Researcher: The target is a PadR family transcriptional regulator from a Gemmatimonadota bacterium. The site lies mostly on helices and loops, with one loop rich in arginine.

Target sequence: MPGITPLTYQILLALADGDGHGYGIIKEIEQRSGSTSAPSTGALYLALQRMEGEGLIQEAPARPGDDARRRYYRLSAKGRRRAEQESIHLAVLVAAARDKKLIVGGAS

Starting antibody Fv: VH: QVQLVQSGAEVKKPGSSVKVSCKASGGTFTDYHIIWVRQAPGQGLEWMGRIDPETGNTNYAQKFQGRVTITADKSTTTAYMELSSLRSEDTAVYYCARIDADVDFPTSDDWGQGTLVTVSS VL: DIQMTQSPSTLSASVGDRVTITCRASQSILFFLAWYQQKPGKAPKLLIYKASTLESGVPSRFSGSGSGTEFTLTISSLQPDDFATYYCQQQFNDPGTFGQGTKLEIK

In silico complex, binder last:
Amino acid sequence: MPGITPLTYQILLALADGDGHGYGIIKEIEQRSGSTSAPSTGALYLALQRMEGEGLIQEAPARPGDDARRRYYRLSAKGRRRAEQESIHLAVLVAAARDKKLIVGGAS
Amino acid sequence: QVQLVQSGAEVKKPGSSVKVSCKASGGTFTDYHIIWVRQAPGQGLEWMGRIDPETGNTNYAQKFQGRVTITADKSTTTAYMELSSLRSEDTAVYYCARIDADVDFPTSDDWGQGTLVTVSS
Amino acid sequence: DIQMTQSPSTLSASVGDRVTITCRASQSILFFLAWYQQKPGKAPKLLIYKASTLESGVPSRFSGSGSGTEFTLTISSLQPDDFATYYCQQQFNDPGTFGQGTKLEIK
Repeated sequence: MPGITPLTYQILLALADGDGHGYGIIKEIEQRSGSTSAPSTGALYLALQRMEGEGLIQEAPARPGDDARRRYYRLSAKGRRRAEQESIHLAVLVAAARDKKLIVGGAS
Repeated sequence: QVQLVQSGAEVKKPGSSVKVSCKASGGTFTDYHIIWVRQAPGQGLEWMGRIDPETGNTNYAQKFQGRVTITADKSTTTAYMELSSLRSEDTAVYYCARIDADVDFPTSDDWGQGTLVTVSS
Repeated sequence: DIQMTQSPSTLSASVGDRVTITCRASQSILFFLAWYQQKPGKAPKLLIYKASTLESGVPSRFSGSGSGTEFTLTISSLQPDDFATYYCQQQFNDPGTFGQGTKLEIK
């Protein structure tokens, strides 16, 4: 199936467990993959606009007590399916890399 | 409503260090980044660095790399900026500010009152 | 780093005048631009974010426009309270660089 960019996949992962906003998405990407993998604000904005236009994500309700200007996102059903598909594809590649001994050590 | 309260003015000798505090109240401390901006007398605003209080991750302007250290303490909702090897050119008012990281609202109106640091030779 | 260039550096105008301050970025910053007002001895005050969105409580005589690399702050009818220094800042990436400032002096 068509591949998705690493940034797109990271955003889908960041929204997998619940609604999120731009800062929360950047923070999760930094925690998972280090600060050099995190997008700039502008790069994240462009990715979110594109993903919304492709129907992968949608606007979610603001949280009570938060600044009303803050925009929240959630995965659409299409976005969740794409994240699941890409996760399976990556799992196959990781298994191949392990068989070729390209993965040294590892987490449980 | 968010408030940022900074530590008081300081007078320092060249070669020493200064550490300015920025206490945040209101809102959720870890939902925002804290930036530090300075302003020398009669001069413009100069971005120094940014911290994510949740992770402690920082990013510094190249000019200050190696001399500035920005930290945050989640338990006291306080950010700190330490500038070492002070020179007379470091005389300035130092501000902290909160930045909403929402991609639709990347700027905040929440600034500290400023801390004058005077470096006298 | 993205360079932000403001013009003019100093502007003298009379109450009631329409004034315009411009800000140019060395590369596209889309709409990630903020305008601040700063009075002597005070922290900067946010006027406009996202290039054209007025911050709550800011008088409607202030407006912003532009995208990409060229941006404008306009005060449609200058009031005595508007003498200050004005700064643009890009928020597209780090460092979030500022323009050098425009001092607005009221005659």

Modeller: All structures and binding outcomes here are computed, not measured in the lab. HC and LC mark the binder's heavy and light chains, each numbered sequentially.

Researcher: The first trial changes HC Asn57 to Phe, Ala101 to Trp and Val103 to Gly. Where does it stand against the start?

Modeller: Ahead in predicted binding, so it becomes the current lead. In CDR-H2, Phe57 lies against target Glu30, Ser35 and Ala38, where Asn only grazes Glu30. In CDR-H3, Trp101 keeps alanine's contact with target Tyr23, while Gly103 trades packing against target Leu44 for a backbone hydrogen bond to Arg69. This trial cannot divide the credit.

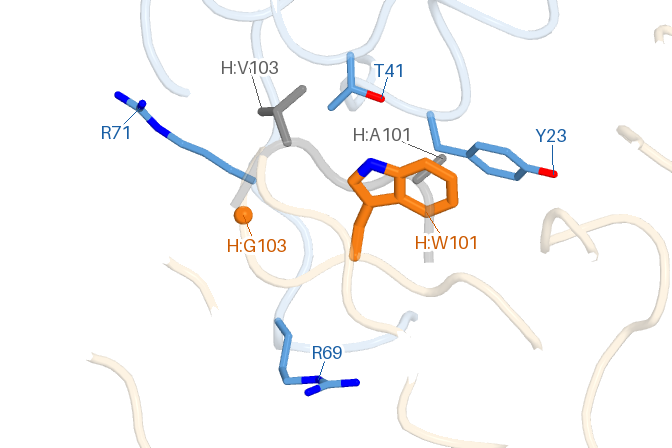
HC Val103 to Gly and Ala101 to Trp near target Tyr23 and Arg69, with the old binder overlaid on the new pose, old side chains gray, new ones orange and target residues blue. Only one of the repeated predictions is pictured each time, with dashes for its possible hydrogen bonds; the discussion ignores those that don't recur across predictions.

Researcher: Do HC Asp52 to Tyr and Thr55 to Ser, with LC Phe92 to Leu and Asn93 to Gln, compromise recognition?

Modeller: Yes, predicted recognition suffers badly. In the current lead, HC Asp52 and Thr55 meet target Glu30, LC Phe92 covers target Gly42 and Leu46, and LC Asn93 brushes target Ser40. The variant has no reliable placement, leaving the cause unclear.

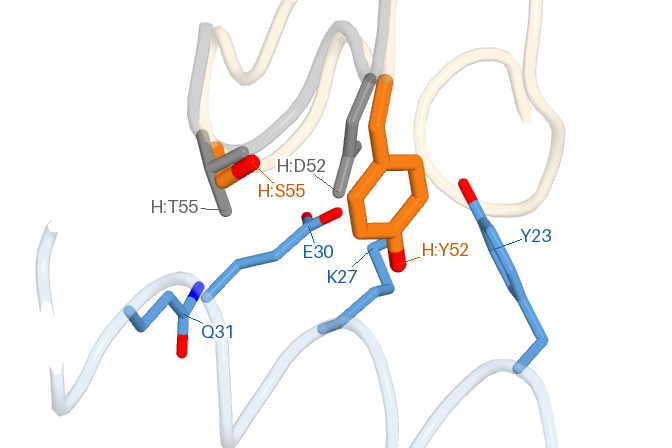
HC Asp52 to Tyr and Thr55 to Ser, overlaid on the earlier pose near target Glu30 and Gln31.

Researcher: Do HC Asp31 to Glu, Gly103 to Ser and Asp104 to Met push affinity up or down?

Modeller: Down, by prediction. HC Met104 finds nonpolar contacts, including target Leu44 and Leu48, but gives up aspartate's salt bridge to target Arg71 and hydrogen bond to Tyr73. HC Glu31 loses backbone bonds to target Tyr23 and Arg70, while HC Ser103 still bonds to the arginine loop. The new packing may not repay the lost polar contacts.

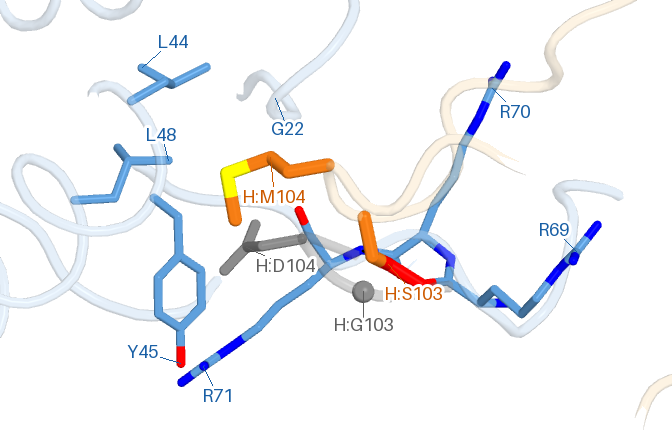
HC Asp104 to Met and Gly103 to Ser near target Leu44, Leu48 and Arg71.

Researcher: Does reverting HC Trp101 to Ala strengthen binding?

Modeller: No, modelled binding weakens sharply. The ring resting against target Tyr23 is gone, and the pose becomes uncertain. This isolated change suggests that the current lead depends on tryptophan's broad surface.

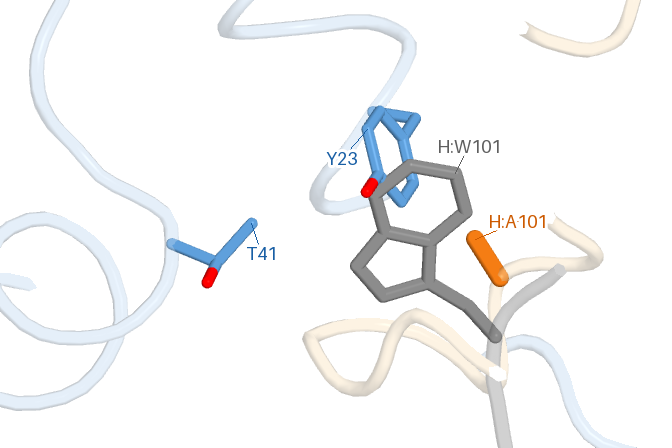
HC Trp101 to Ala beside target Tyr23 and Thr41.

Researcher: Does LC Phe32 to Tyr leave affinity intact?

Modeller: No, predicted affinity drops steeply. This CDR-L1 phenylalanine nestles against target Thr41, Gly42 and Tyr45. An added hydroxyl may lack room or a bonding partner, though the variant's pose is too uncertain to tell.

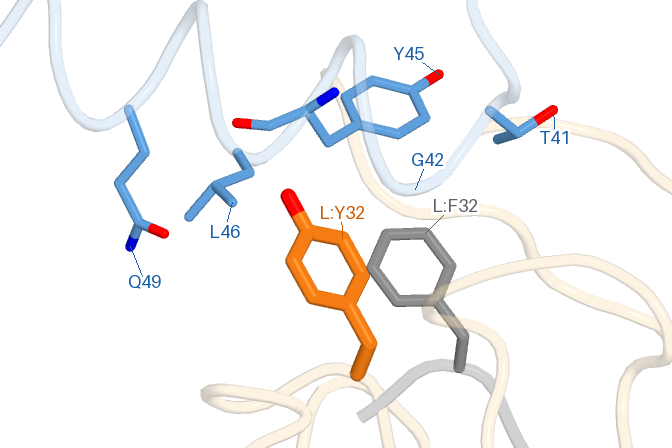
LC Phe32 to Tyr beside target Thr41, Gly42 and Tyr45.

Researcher: With HC Asp52 to Tyr, HC Asp102 to Glu and LC Phe92 to Tyr, is binding tighter or looser?

Modeller: Much looser in the prediction, with no dependable pose. The original residues meet target Glu30, Arg69 and Gly42, respectively. Both trials containing HC Tyr52 fare badly, hinting at crowding, but neither isolates it.

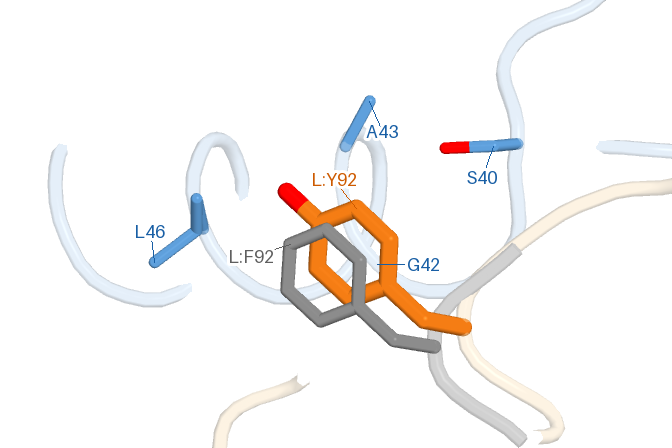
LC Phe92 to Tyr near target Gly42 and Leu46.

Researcher: Where do HC Thr30 to Pro, HC Glu54 to Arg and LC Glu55 to Lys leave the binder?

Modeller: Behind the current lead in predicted binding. Beforehand, target Lys27 bonds to the HC Thr30 backbone and pairs with HC Glu54; LC Glu55 has no consistent partner. Arginine could repel that lysine, but the new pose is unresolved.

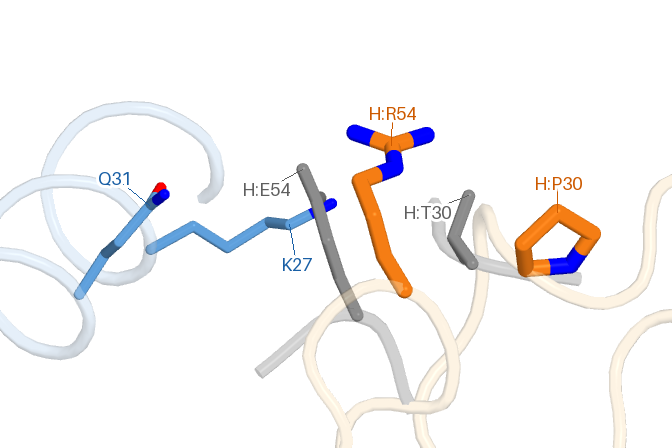
HC Glu54 to Arg and Thr30 to Pro near target Lys27 and Gln31.

Researcher: Does HC Thr107 to Phe compromise recognition?

Modeller: No, predicted recognition improves, and the change joins the current lead. Threonine at this CDR-H3 position hardly reaches target Arg69, whereas phenylalanine rests against it. Aromatic faces suit arginine's flat, charged group, which plausibly explains the gain.

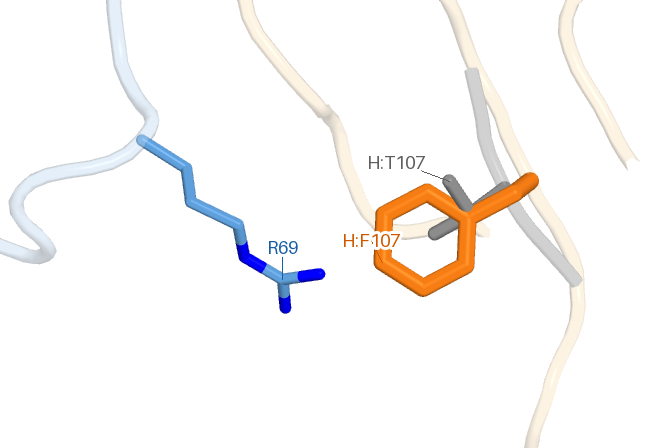
HC Thr107 to Phe beside target Arg69.

Researcher: Does LC Gln91 to Leu move affinity up or down?

Modeller: Neither, it seems from the prediction, so glutamine stays. Both residues only skim target Thr41 from CDR-L3. A hydrogen bond appears between LC Tyr49 and target Arg69, without evident benefit.

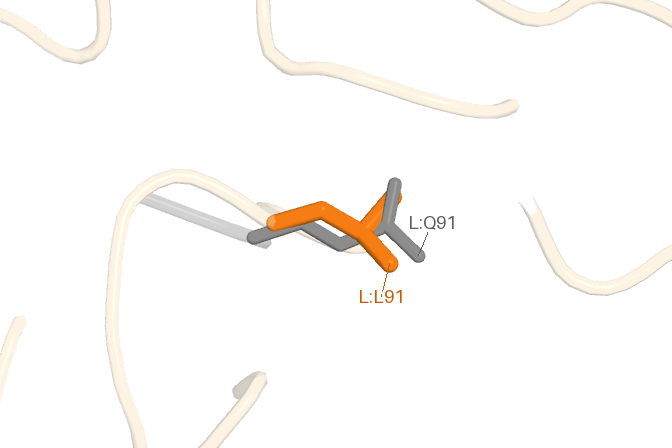
LC Gln91 to Leu, with no target residue near enough to draw.

Researcher: Do HC Asp31 to Tyr and Phe105 to Tyr, with LC Tyr49 to Glu and Phe92 to Trp, bring stronger binding?

Modeller: No, computed binding roughly matches the current lead, so none is kept. HC Tyr31 reaches target Asp66, framework LC Glu49 forms a salt bridge with target Arg69, and LC Trp92 adds a backbone bond to target Thr41. However, HC Tyr105 loses phenylalanine's contact with target Tyr45. Gains and losses may cancel.

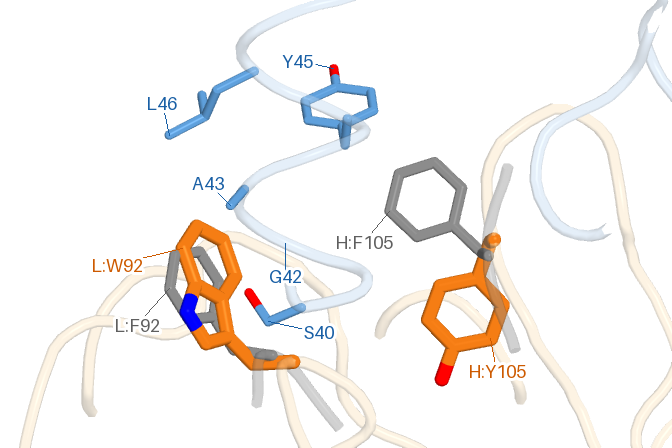
LC Phe92 to Trp and HC Phe105 to Tyr near target Gly42, Tyr45 and Leu46.

Researcher: Is affinity intact after HC Asp31 to Leu, Glu54 to Tyr and Phe107 to His, plus LC Leu30 to Gln?

Modeller: No, expected affinity falls greatly, and no trustworthy pose emerges. The changes remove the acid paired with target Lys27, the phenyl ring against target Arg69 and the leucine against target Tyr45 and Leu46. Any of these losses could contribute.

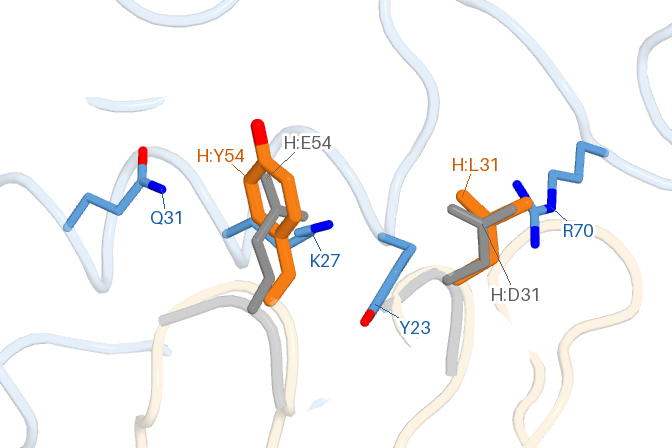
HC Asp31 to Leu and Glu54 to Tyr, overlaid on the earlier pose near target Tyr23, Lys27 and Arg70.

Researcher: Do HC Tyr32 to Asn, His33 to Asp and Asp52 to Asn, with LC Gly96 to Tyr, tighten or loosen binding?

Modeller: Binding is predicted to be much tighter, and all four enter the current lead. HC Asn52 replaces an acid close to target Glu30 with an amide that hydrogen-bonds to both Glu30 and Tyr23, probably relieving repulsion. HC Arg50 also gains a salt bridge to that glutamate. HC Asn32 loses a backbone bond to target Tyr23, but HC Asp33 adds hydrogen bonds to it where histidine only packs. LC Tyr96 bonds to the backbone of target Thr41, where glycine has no stable contact. The credit belongs to the set.

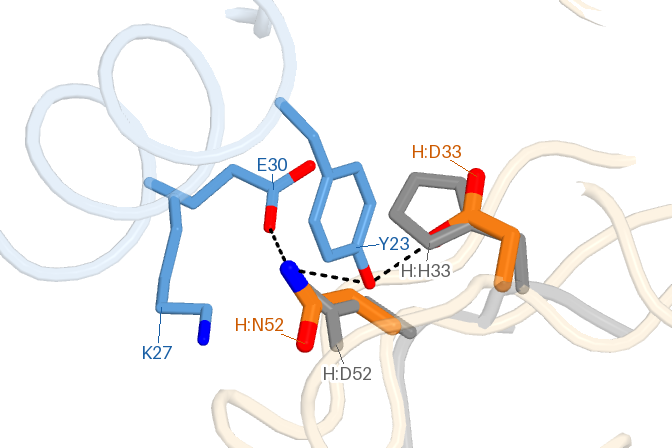
HC Asp52 to Asn and His33 to Asp near target Tyr23, Lys27 and Glu30.

Researcher: Where does a variant with HC Asn52 to Ser, Gly103 to Ser and Asp104 to Ser, plus LC Asn93 to Pro, stand?

Modeller: Far behind the current lead in modelled binding. HC Ser52 bonds to target Lys27 instead of Tyr23 and Glu30. HC Ser104 loses the links to target Arg71 and Tyr73, although HC Ser103 still bonds to that arginine. LC Pro93 loses a hydrogen bond to target Ser40. The polar network seems to fray in several places.

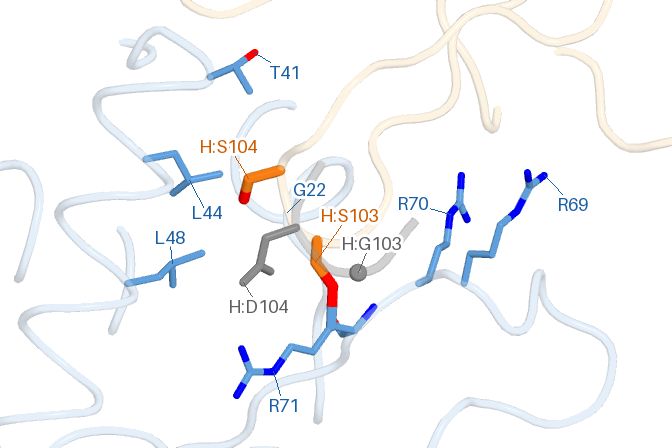
HC Asp104 to Ser and Gly103 to Ser near target Leu44, Arg69 and Arg71.

Researcher: Do HC Thr30 to Tyr, Glu54 to Thr, Gly103 to Glu and Asp104 to Tyr compromise recognition?

Modeller: Yes, severely, according to the prediction. HC Tyr30 and Thr54 let go of target Lys27. HC Glu103 leans on target Arg71 without glycine's backbone bonds, and HC Tyr104 touches target Tyr45 and Tyr73 without aspartate's polar links. Again, packing appears a poor substitute.

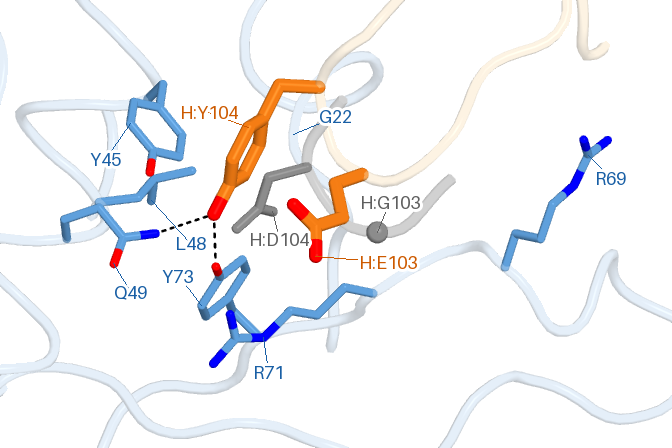
HC Asp104 to Tyr and Gly103 to Glu near target Tyr45, Arg71 and Tyr73.

Researcher: Which way do HC Gly27 to Pro, Phe105 to Val and Pro106 to Leu, with LC Tyr96 to His, push affinity?

Modeller: Far down, as computed. HC Val105 loses contact with target Tyr45, and LC His96 loses the bond to target Thr41, perhaps because both are shorter. HC Leu106 keeps proline's contact with that threonine, while HC Pro27 loses only a faint touch on target Asp66.

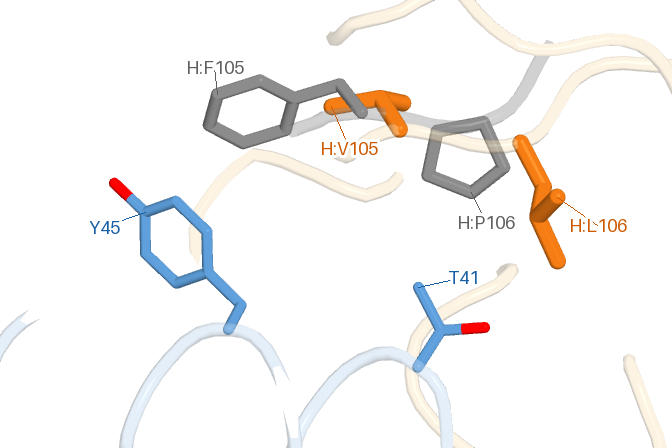
HC Pro106 to Leu and Phe105 to Val near target Thr41 and Tyr45.

Researcher: Which design is best overall?

Modeller: The one from trial twelve, predicted to bind far better than the start, with a confidently modelled interface. It carries HC Asn32, Asp33, Asn52, Phe57, Trp101, Gly103 and Phe107, plus LC Tyr96.

Final sequence: VH: QVQLVQSGAEVKKPGSSVKVSCKASGGTFTDNDIIWVRQAPGQGLEWMGRINPETGFTNYAQKFQGRVTITADKSTTTAYMELSSLRSEDTAVYYCARIDWDGDFPFSDDWGQGTLVTVSS VL: DIQMTQSPSTLSASVGDRVTITCRASQSILFFLAWYQQKPGKAPKLLIYKASTLESGVPSRFSGSGSGTEFTLTISSLQPDDFATYYCQQQFNDPYTFGQGTKLEIK

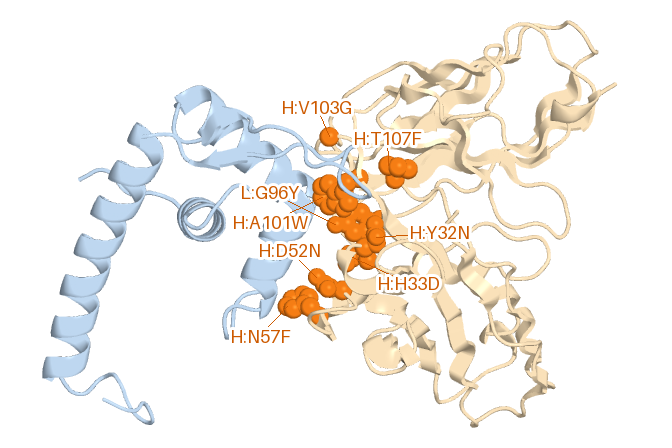
The final complex, with the target pale blue, the binder pale orange and side chains that differ from the start as orange spheres.

Researcher: What does this target want from a binder?

Modeller: The predictions most clearly favor three aromatics, each tested alone: HC Trp101 against target Tyr23, HC Phe107 against target Arg69, and LC Phe32 against target Thr41 and Tyr45.

Less directly, grouped changes favor acids at HC 54 and 104 for target Lys27 and Arg71, a neutral amide at HC 52 beside target Glu30, and glycine at HC 103 for backbone pairing with the arginine loop. They also support hydrogen bonds from HC Asp33 and LC Tyr96 to target Tyr23 and Thr41, respectively.

The predictions argue against shrinking HC Trp101 to alanine, adding a hydroxyl to LC Phe32, or exchanging those paired acids for uncharged or positive side chains.